# A nanobody against the helix and strand surface of a DUF393 protein

A surface that mixes hydrocarbon with charge poses a double problem: a binder must cover the nonpolar groups without stranding the polar ones. The target here, a DUF393 domain-containing protein from Actinomycetota, offers such a site. A helix carrying threonine, glutamate, leucine and histidine lies beside strands carrying lysine, valine and phenylalanine, with an aspartate in a nearby loop. Every structure and outcome below comes from computation, and none from an assay.

Target sequence: MTSHTKTVVLLDAECTLCNKFAVFIYPRLHTDSSLQFFGLASETGVELISHLPEDLKKIDSMYLLIDGVPYVRSTAIIKCLQLMKLPYRIIGSLIYLIPKQLRDVLYDFVARKRKSIFGTTDSCIFLSFNKNGDSSTC

Starting nanobody (VHH): QVQLAESGGGLVQPGGSLRLSCSASGGDDDDFFSGWYRQAPGKQRELVASIWGRKNPGTNYADSVKGRFTISRDNVEKRVYLEMNNLKPEDTAVYYCNAFIDFQLYWGQGTQVTVSS

Co-folded model of the target and the binder:
Amino acid sequence: MTSHTKTVVLLDAECTLCNKFAVFIYPRLHTDSSLQFFGLASETGVELISHLPEDLKKIDSMYLLIDGVPYVRSTAIIKCLQLMKLPYRIIGSLIYLIPKQLRDVLYDFVARKRKSIFGTTDSCIFLSFNKNGDSSTC
Amino acid sequence: QVQLAESGGGLVQPGGSLRLSCSASGGDDDDFFSGWYRQAPGKQRELVASIWGRKNPGTNYADSVKGRFTISRDNVEKRVYLEMNNLKPEDTAVYYCNAFIDFQLYWGQGTQVTVSS
């Protein structure tokens, strides 16, 4: 009977850009979405990634798990946008029209430079978003 | 509270088969992410097989068990299975299941599998 999509977002908790992304998404989610954030280096994040195929484990990327199905790089960003209210769902769908190779090149560039361009942070904001957040979240 | 219990372990001859089962009790949601690990004496715990996703689940296997072990899941009974065929003495270990339920990780207590002639 439950139709709620269970979604997990794995992000670099020390990255200012990643924290800004989380702050942008969370208040704008579609109301029937169940979503929690975890740090990539957190106890939960490391364990969830360990279950994935080797080719997905080696990627320097955020991870989006929708009912356990993993998405990485630019596709993860697009799927996050598609979980949001209008107009962001439309924007995500339009970006999806860009060939994956091109959007992943841009994603990889930003991911490689994210800390030098946007800085780092000591605070983990994921605890304030998650329903049962604790130290295993960050 | 969620609890995981493994069953189906035991003593088997080389070339034999066993079916491990992991059941979850408690929890409000279906498990969509589960795995089997094993730890042999004096060795580090290693991933054996994992299953993720609901309808068309993905699977992942350690190289040492590919083609011999199969992971599967019954969402109605909330059970995860590991079918182990053509067992070798090297497969002797304590086997643990884990699962991601209600946004939390849980581990079972383990079941012993011994392959010996």

Residues are numbered sequentially along each chain, without an antibody numbering scheme, and mutations always refer to the binder. At the start, the binder's CDR3 loop spans the target's strands and helix, CDR1 lies by target K6, and CDR2 and the framework flank target H51.

## The strands and neighbouring loops

Trial 1 combines F33I, W52Y and F103Y, and their predicted effect is to boost binding. In CDR3, Y103 still lies against target K6, V8 and Q36, loses F38, and adds hydrogen bonds to S34 and the backbones of T7 and S34. In CDR1, I33 keeps target H51 but trades L48 and L52 for G68. In CDR2, Y52 keeps target P53 and trades L52 for P70.

Tyrosine's hydroxyl plausibly suits the polar edge of the strands, but the credit cannot be divided among the mutations. All three are carried forward.

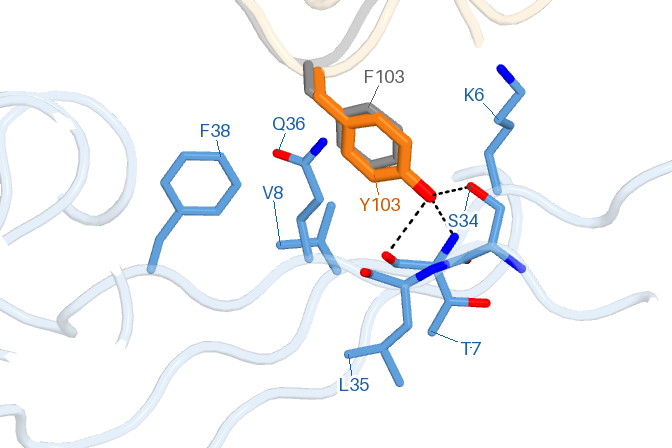
F103Y beside target K6, T7, V8, S34 and Q36, with the old side chain gray, the new one orange and target residues blue. Here and below, any dashes link polar atoms that lie close in one sampled model; only those that persist from model to model count as bonds in the text.

Trial 2 makes D102Y and Y103Q in CDR3, and predicted affinity declines from the best design so far. Q103 touches only target Q36, giving up the tyrosine's hydrogen bonds and its cover of K6 and V8. Position 102 merely exchanges a faint contact with target K6 for one with N132, while binder R54 comes near the like-charged K6. Loss of the ring is a likely cause, though not an isolated one. Neither mutation is kept.

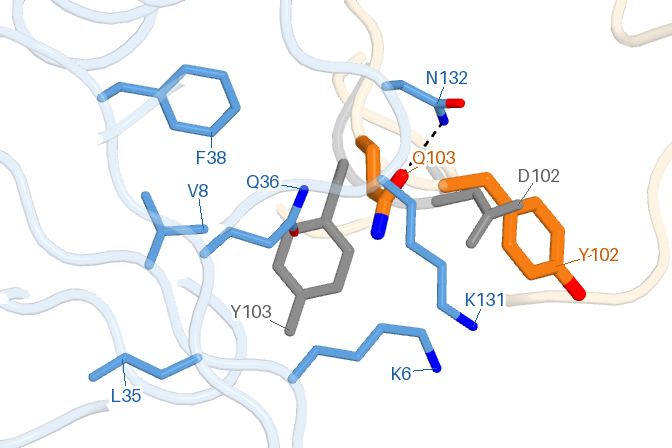
Y103Q and D102Y with target K6, V8, Q36, F38 and N132.

In trial 3, adding G58R to CDR2 should make binding no different. The glycine has no steady contact, and the arginine only grazes target V69 and P70, which offer it no countercharge. A few hydrogen bonds appear elsewhere without evident benefit, and G58 stays.

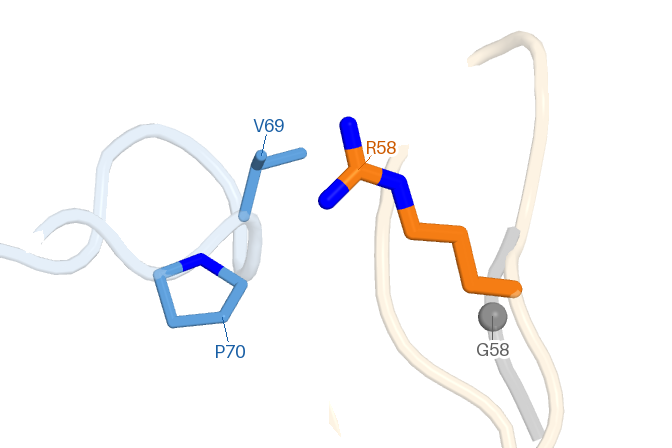
G58R near target V69 and P70.

With F32L, G53V and Y103L in place in trial 4, the binder is predicted to fall far short of the best design so far. The model cannot dock it reliably, so there are no new contacts to read. Beforehand, F32 of CDR1 rests on target D67 and G68, G53 of CDR2 skims the same loop, and Y103 binds the strands. Valine may strain a turn that glycine allows, and leucine lacks tyrosine's ring and hydroxyl, but both explanations are conjecture. The set is dropped.

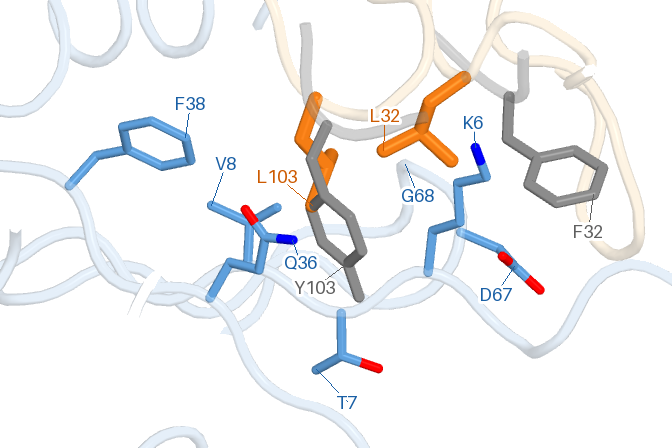
Y103L and F32L with target K6, V8, Q36, F38, D67 and G68.

## CDR3 against the helix

Trial 5 pairs F32L with L105F, and the modelled result is stronger binding. In CDR3, L105 reaches only target T44 and E47, whereas F105 also covers L48 and H51. Binder Y37 and N98 regain hydrogen bonds to target E47 that were lost in trial 1. L32 keeps target D67 and exchanges G68 for K6.

A broad ring probably fits this helix face better than leucine does, although the pair is tested together. Both mutations are retained, and their success suggests that F32L alone does not explain trial 4.

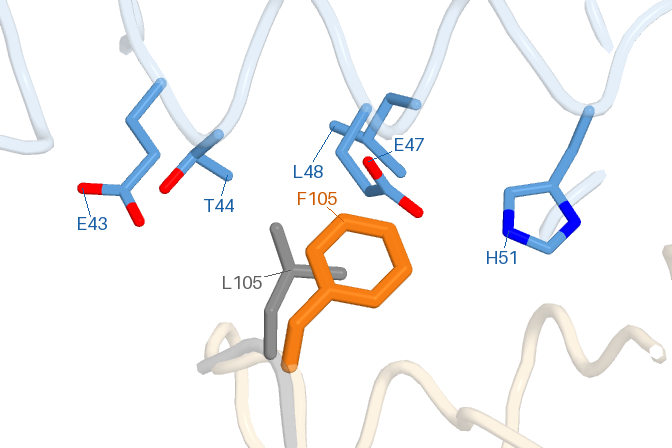
L105F against target T44, E47, L48 and H51.

Trial 6 tests F100L, which lowers predicted affinity. F100 of CDR3 bridges target V8 on a strand and T44 and L48 on the helix, while leucine scarcely reaches L48. Hydrogen bonds from binder Y37 to target E47 and from binder Y103 to the target T7 backbone also vanish. Being hydrophobic is apparently not enough: the gap seems to need the ring's reach. F100 remains.

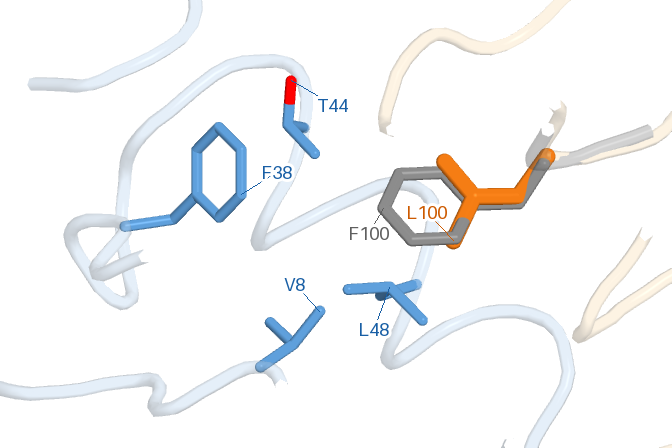
F100L among target V8, F38, T44 and L48.

## Around target K6, D67 and H51

Making L32E, R54L and Y103F in trial 7 should leave binding about as tight as before. E32 gains a salt bridge to target K6, while binder D102 loses its own. In CDR2, L54 gives up arginine's salt bridge to target D67 but still touches it and forms a backbone hydrogen bond. F103 covers the same strand residues as tyrosine, without the hydrogen bonds. Gains and losses may cancel, or these polar contacts may be worth little. None of the mutations is adopted.

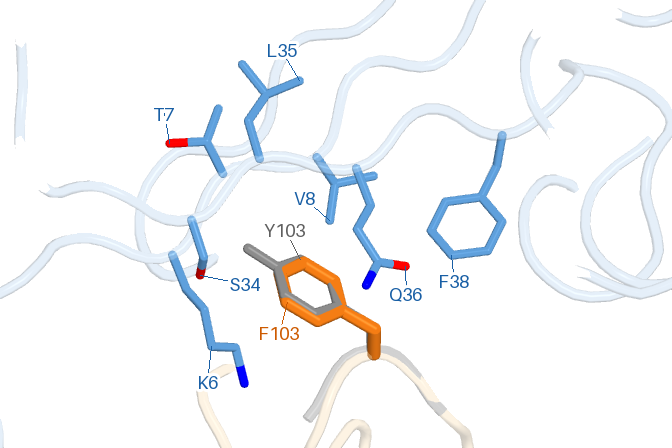
Y103F over target K6, V8, S34, Q36 and F38.

With L32Q, Y52F and Y103F in trial 8, the binder is expected to match the best design so far. Q32 leaves target K6, keeps D67 and hydrogen bonds to the G68 backbone. F52 rests on target P53 and P70 just as tyrosine does, and F103 again preserves the packing without the hydrogen bonds. Two ties with F103 suggest that the ring matters more than the hydroxyl, though other mutations accompany it each time. The design is unchanged.

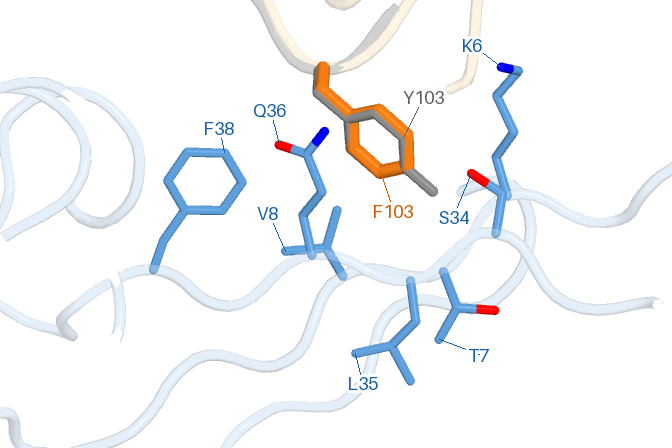
Y103F with target K6, T7, V8, S34, Q36 and F38.

Trial 9 introduces S50H in CDR2, and its computed effect is to reduce binding sharply. Like serine, the histidine touches target H51 and hydrogen bonds to its backbone, and it even adds a bond to the side chain. Binder D102 loses its salt bridge to target K6, but so it does in trial 7 with no net cost. The contacts do not explain so large a drop; crowding by the larger residue is one possibility. The serine stays.

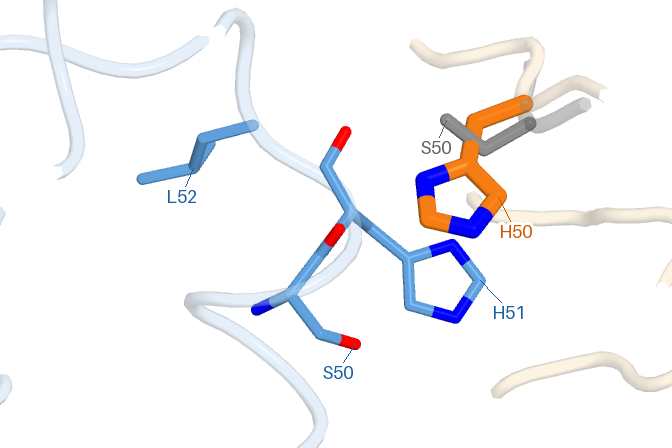
Binder S50H beside target S50, H51 and L52.

Trial 10 makes L32I, and predicted affinity shows no real departure from the best design so far. Isoleucine keeps leucine's contacts with target K6 and D67 and adds G68, while binder D102 again loses its salt bridge. Position 32 appears indifferent to this change in branching, and L32 is kept.

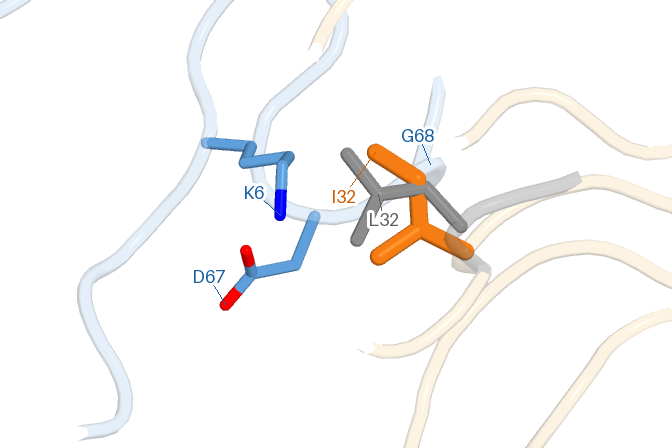
L32I near target K6, D67 and G68.

## The helix face from T44 to H51

In trial 11, adding F105W should make binding tighter. Tryptophan retains phenylalanine's contacts with target T44, E47, L48 and H51 and adds a hydrogen bond to the T44 backbone. The indole offers a wider flat surface and an NH donor, and either could account for the gain. As the sole mutation it earns the credit, and W105 is carried forward.

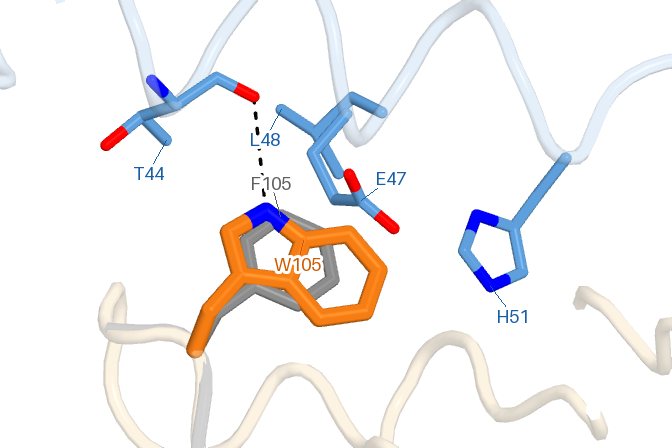
F105W against target T44, E47, L48 and H51.

With W105N in trial 12, the binder is predicted to underperform the best design so far by a wide margin. Asparagine touches only target E47, losing T44, L48, H51 and the backbone hydrogen bond. Binder Y37 and N98 also lose their bonds to target E47, which suggests that the large ring supports its polar neighbours. The mutation is discarded.

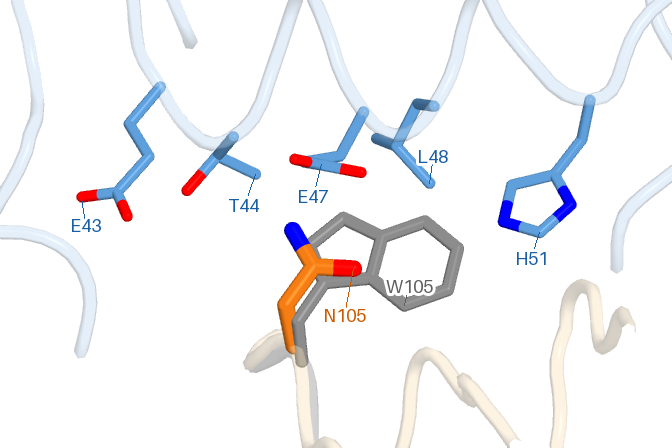
W105N beside target T44, E47, L48 and H51.

Trial 13 tries W105Q, whose modelled effect is to weaken binding greatly. Glutamine is one carbon longer than asparagine, yet it too reaches only target E47. Binder N98 loses its bond to that glutamate, and binder F100 slips off target V8 and T44. Both amides can donate hydrogen bonds, so a donor without the broad surface seems insufficient. W105 stays.

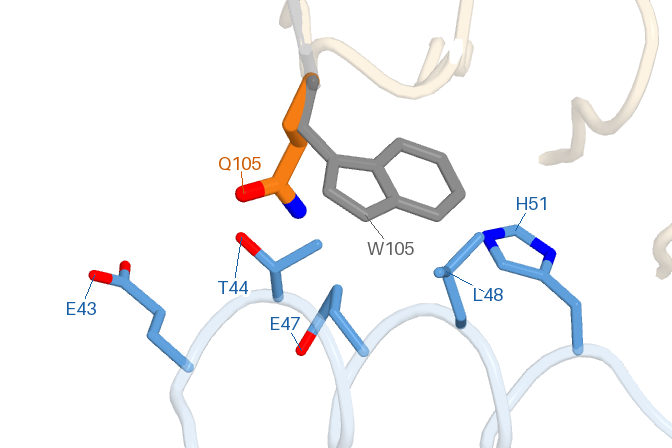
W105Q beside target T44, E47, L48 and H51.

## CDR1 and CDR2 beside the target's loops

Trial 14 combines D30G, G35D and Y52W, and predicted affinity falls steeply. No dependable binding arrangement emerges. Before the change, D30 of CDR1 has no steady contact, G35 of CDR1 just brushes target H51, and Y52 lies on target P53 and P70. The starting design docks with W52, so suspicion falls more on G35D, which may force a charge into a tight space, but nothing isolates it. All three are dropped.

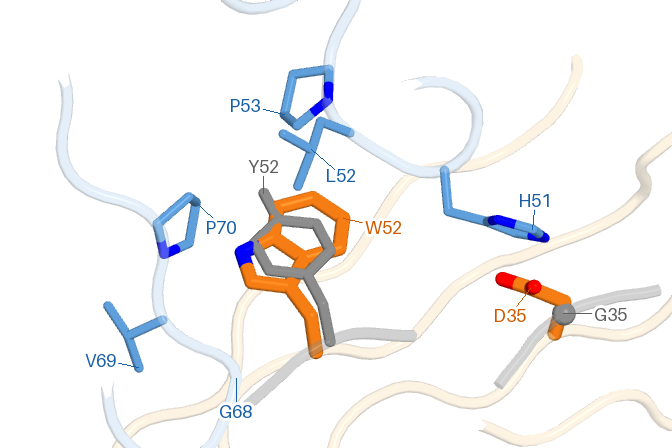
Y52W and G35D with target H51, L52, P53 and P70.

In trial 15, adding R54L alone should make little difference to binding. Leucine keeps the packing and backbone hydrogen bond with target D67 but loses the salt bridge, and binder N60 loses a bond to the target H51 backbone. The ion pair apparently adds little, perhaps because water competes for both charges. R54 is retained.

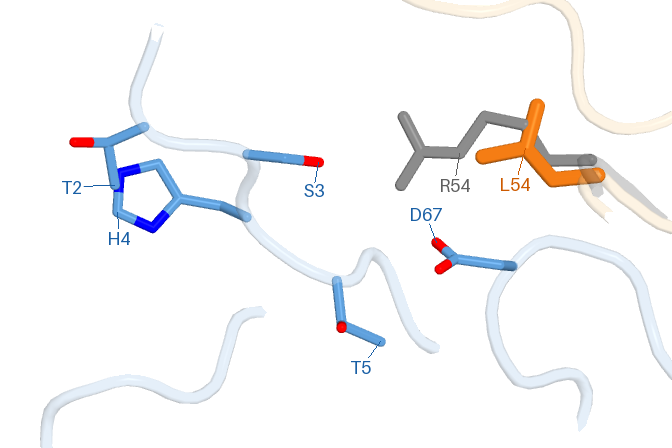
R54L near target H4, T5 and D67.

## The whole interface

The best design overall is that of trial 11, carrying F32L, F33I, W52Y, F103Y and L105W. Its interface is modelled with confidence, and its predicted binding is far stronger than that of the start.

Final nanobody: QVQLAESGGGLVQPGGSLRLSCSASGGDDDDLISGWYRQAPGKQRELVASIYGRKNPGTNYADSVKGRFTISRDNVEKRVYLEMNNLKPEDTAVYYCNAFIDYQWYWGQGTQVTVSS

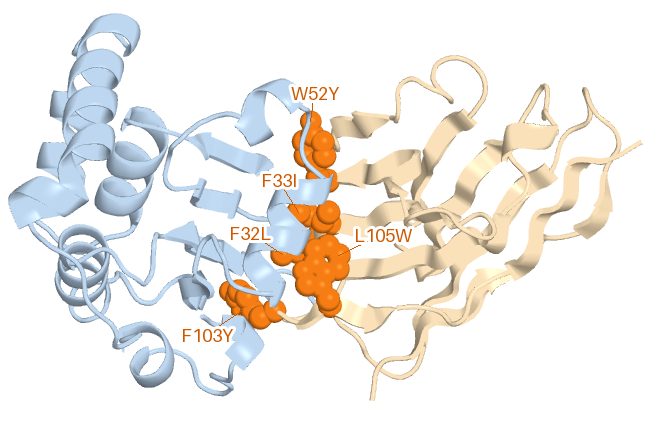
The final complex, with the target pale blue, the binder pale orange and side chains that differ from the start as orange spheres.

The predictions favor three aromatic side chains in CDR3. Position 105 does best with tryptophan across target T44, E47, L48 and H51, and far worse with a polar amide. Position 100 prefers phenylalanine to leucine between strand and helix. Position 103 appears to accept tyrosine or phenylalanine over target K6, V8, Q36 and F38, while designs with glutamine or leucine there fare worse.

Beside target H51, the predictions favor serine over histidine at binder position 50 and, less certainly, keeping glycine at 35 and 53. Binder Y37, N60 and N98 supply hydrogen bonds around the helix, though none is varied, and tyrosine or phenylalanine at 52 covers the target's prolines. Binder positions 32, 54 and 58 tolerate change, and altering the salt bridges to target K6 or D67 has little apparent effect. The changes to avoid are those that shrink the CDR3 rings or add bulk beside target H51 at binder position 50.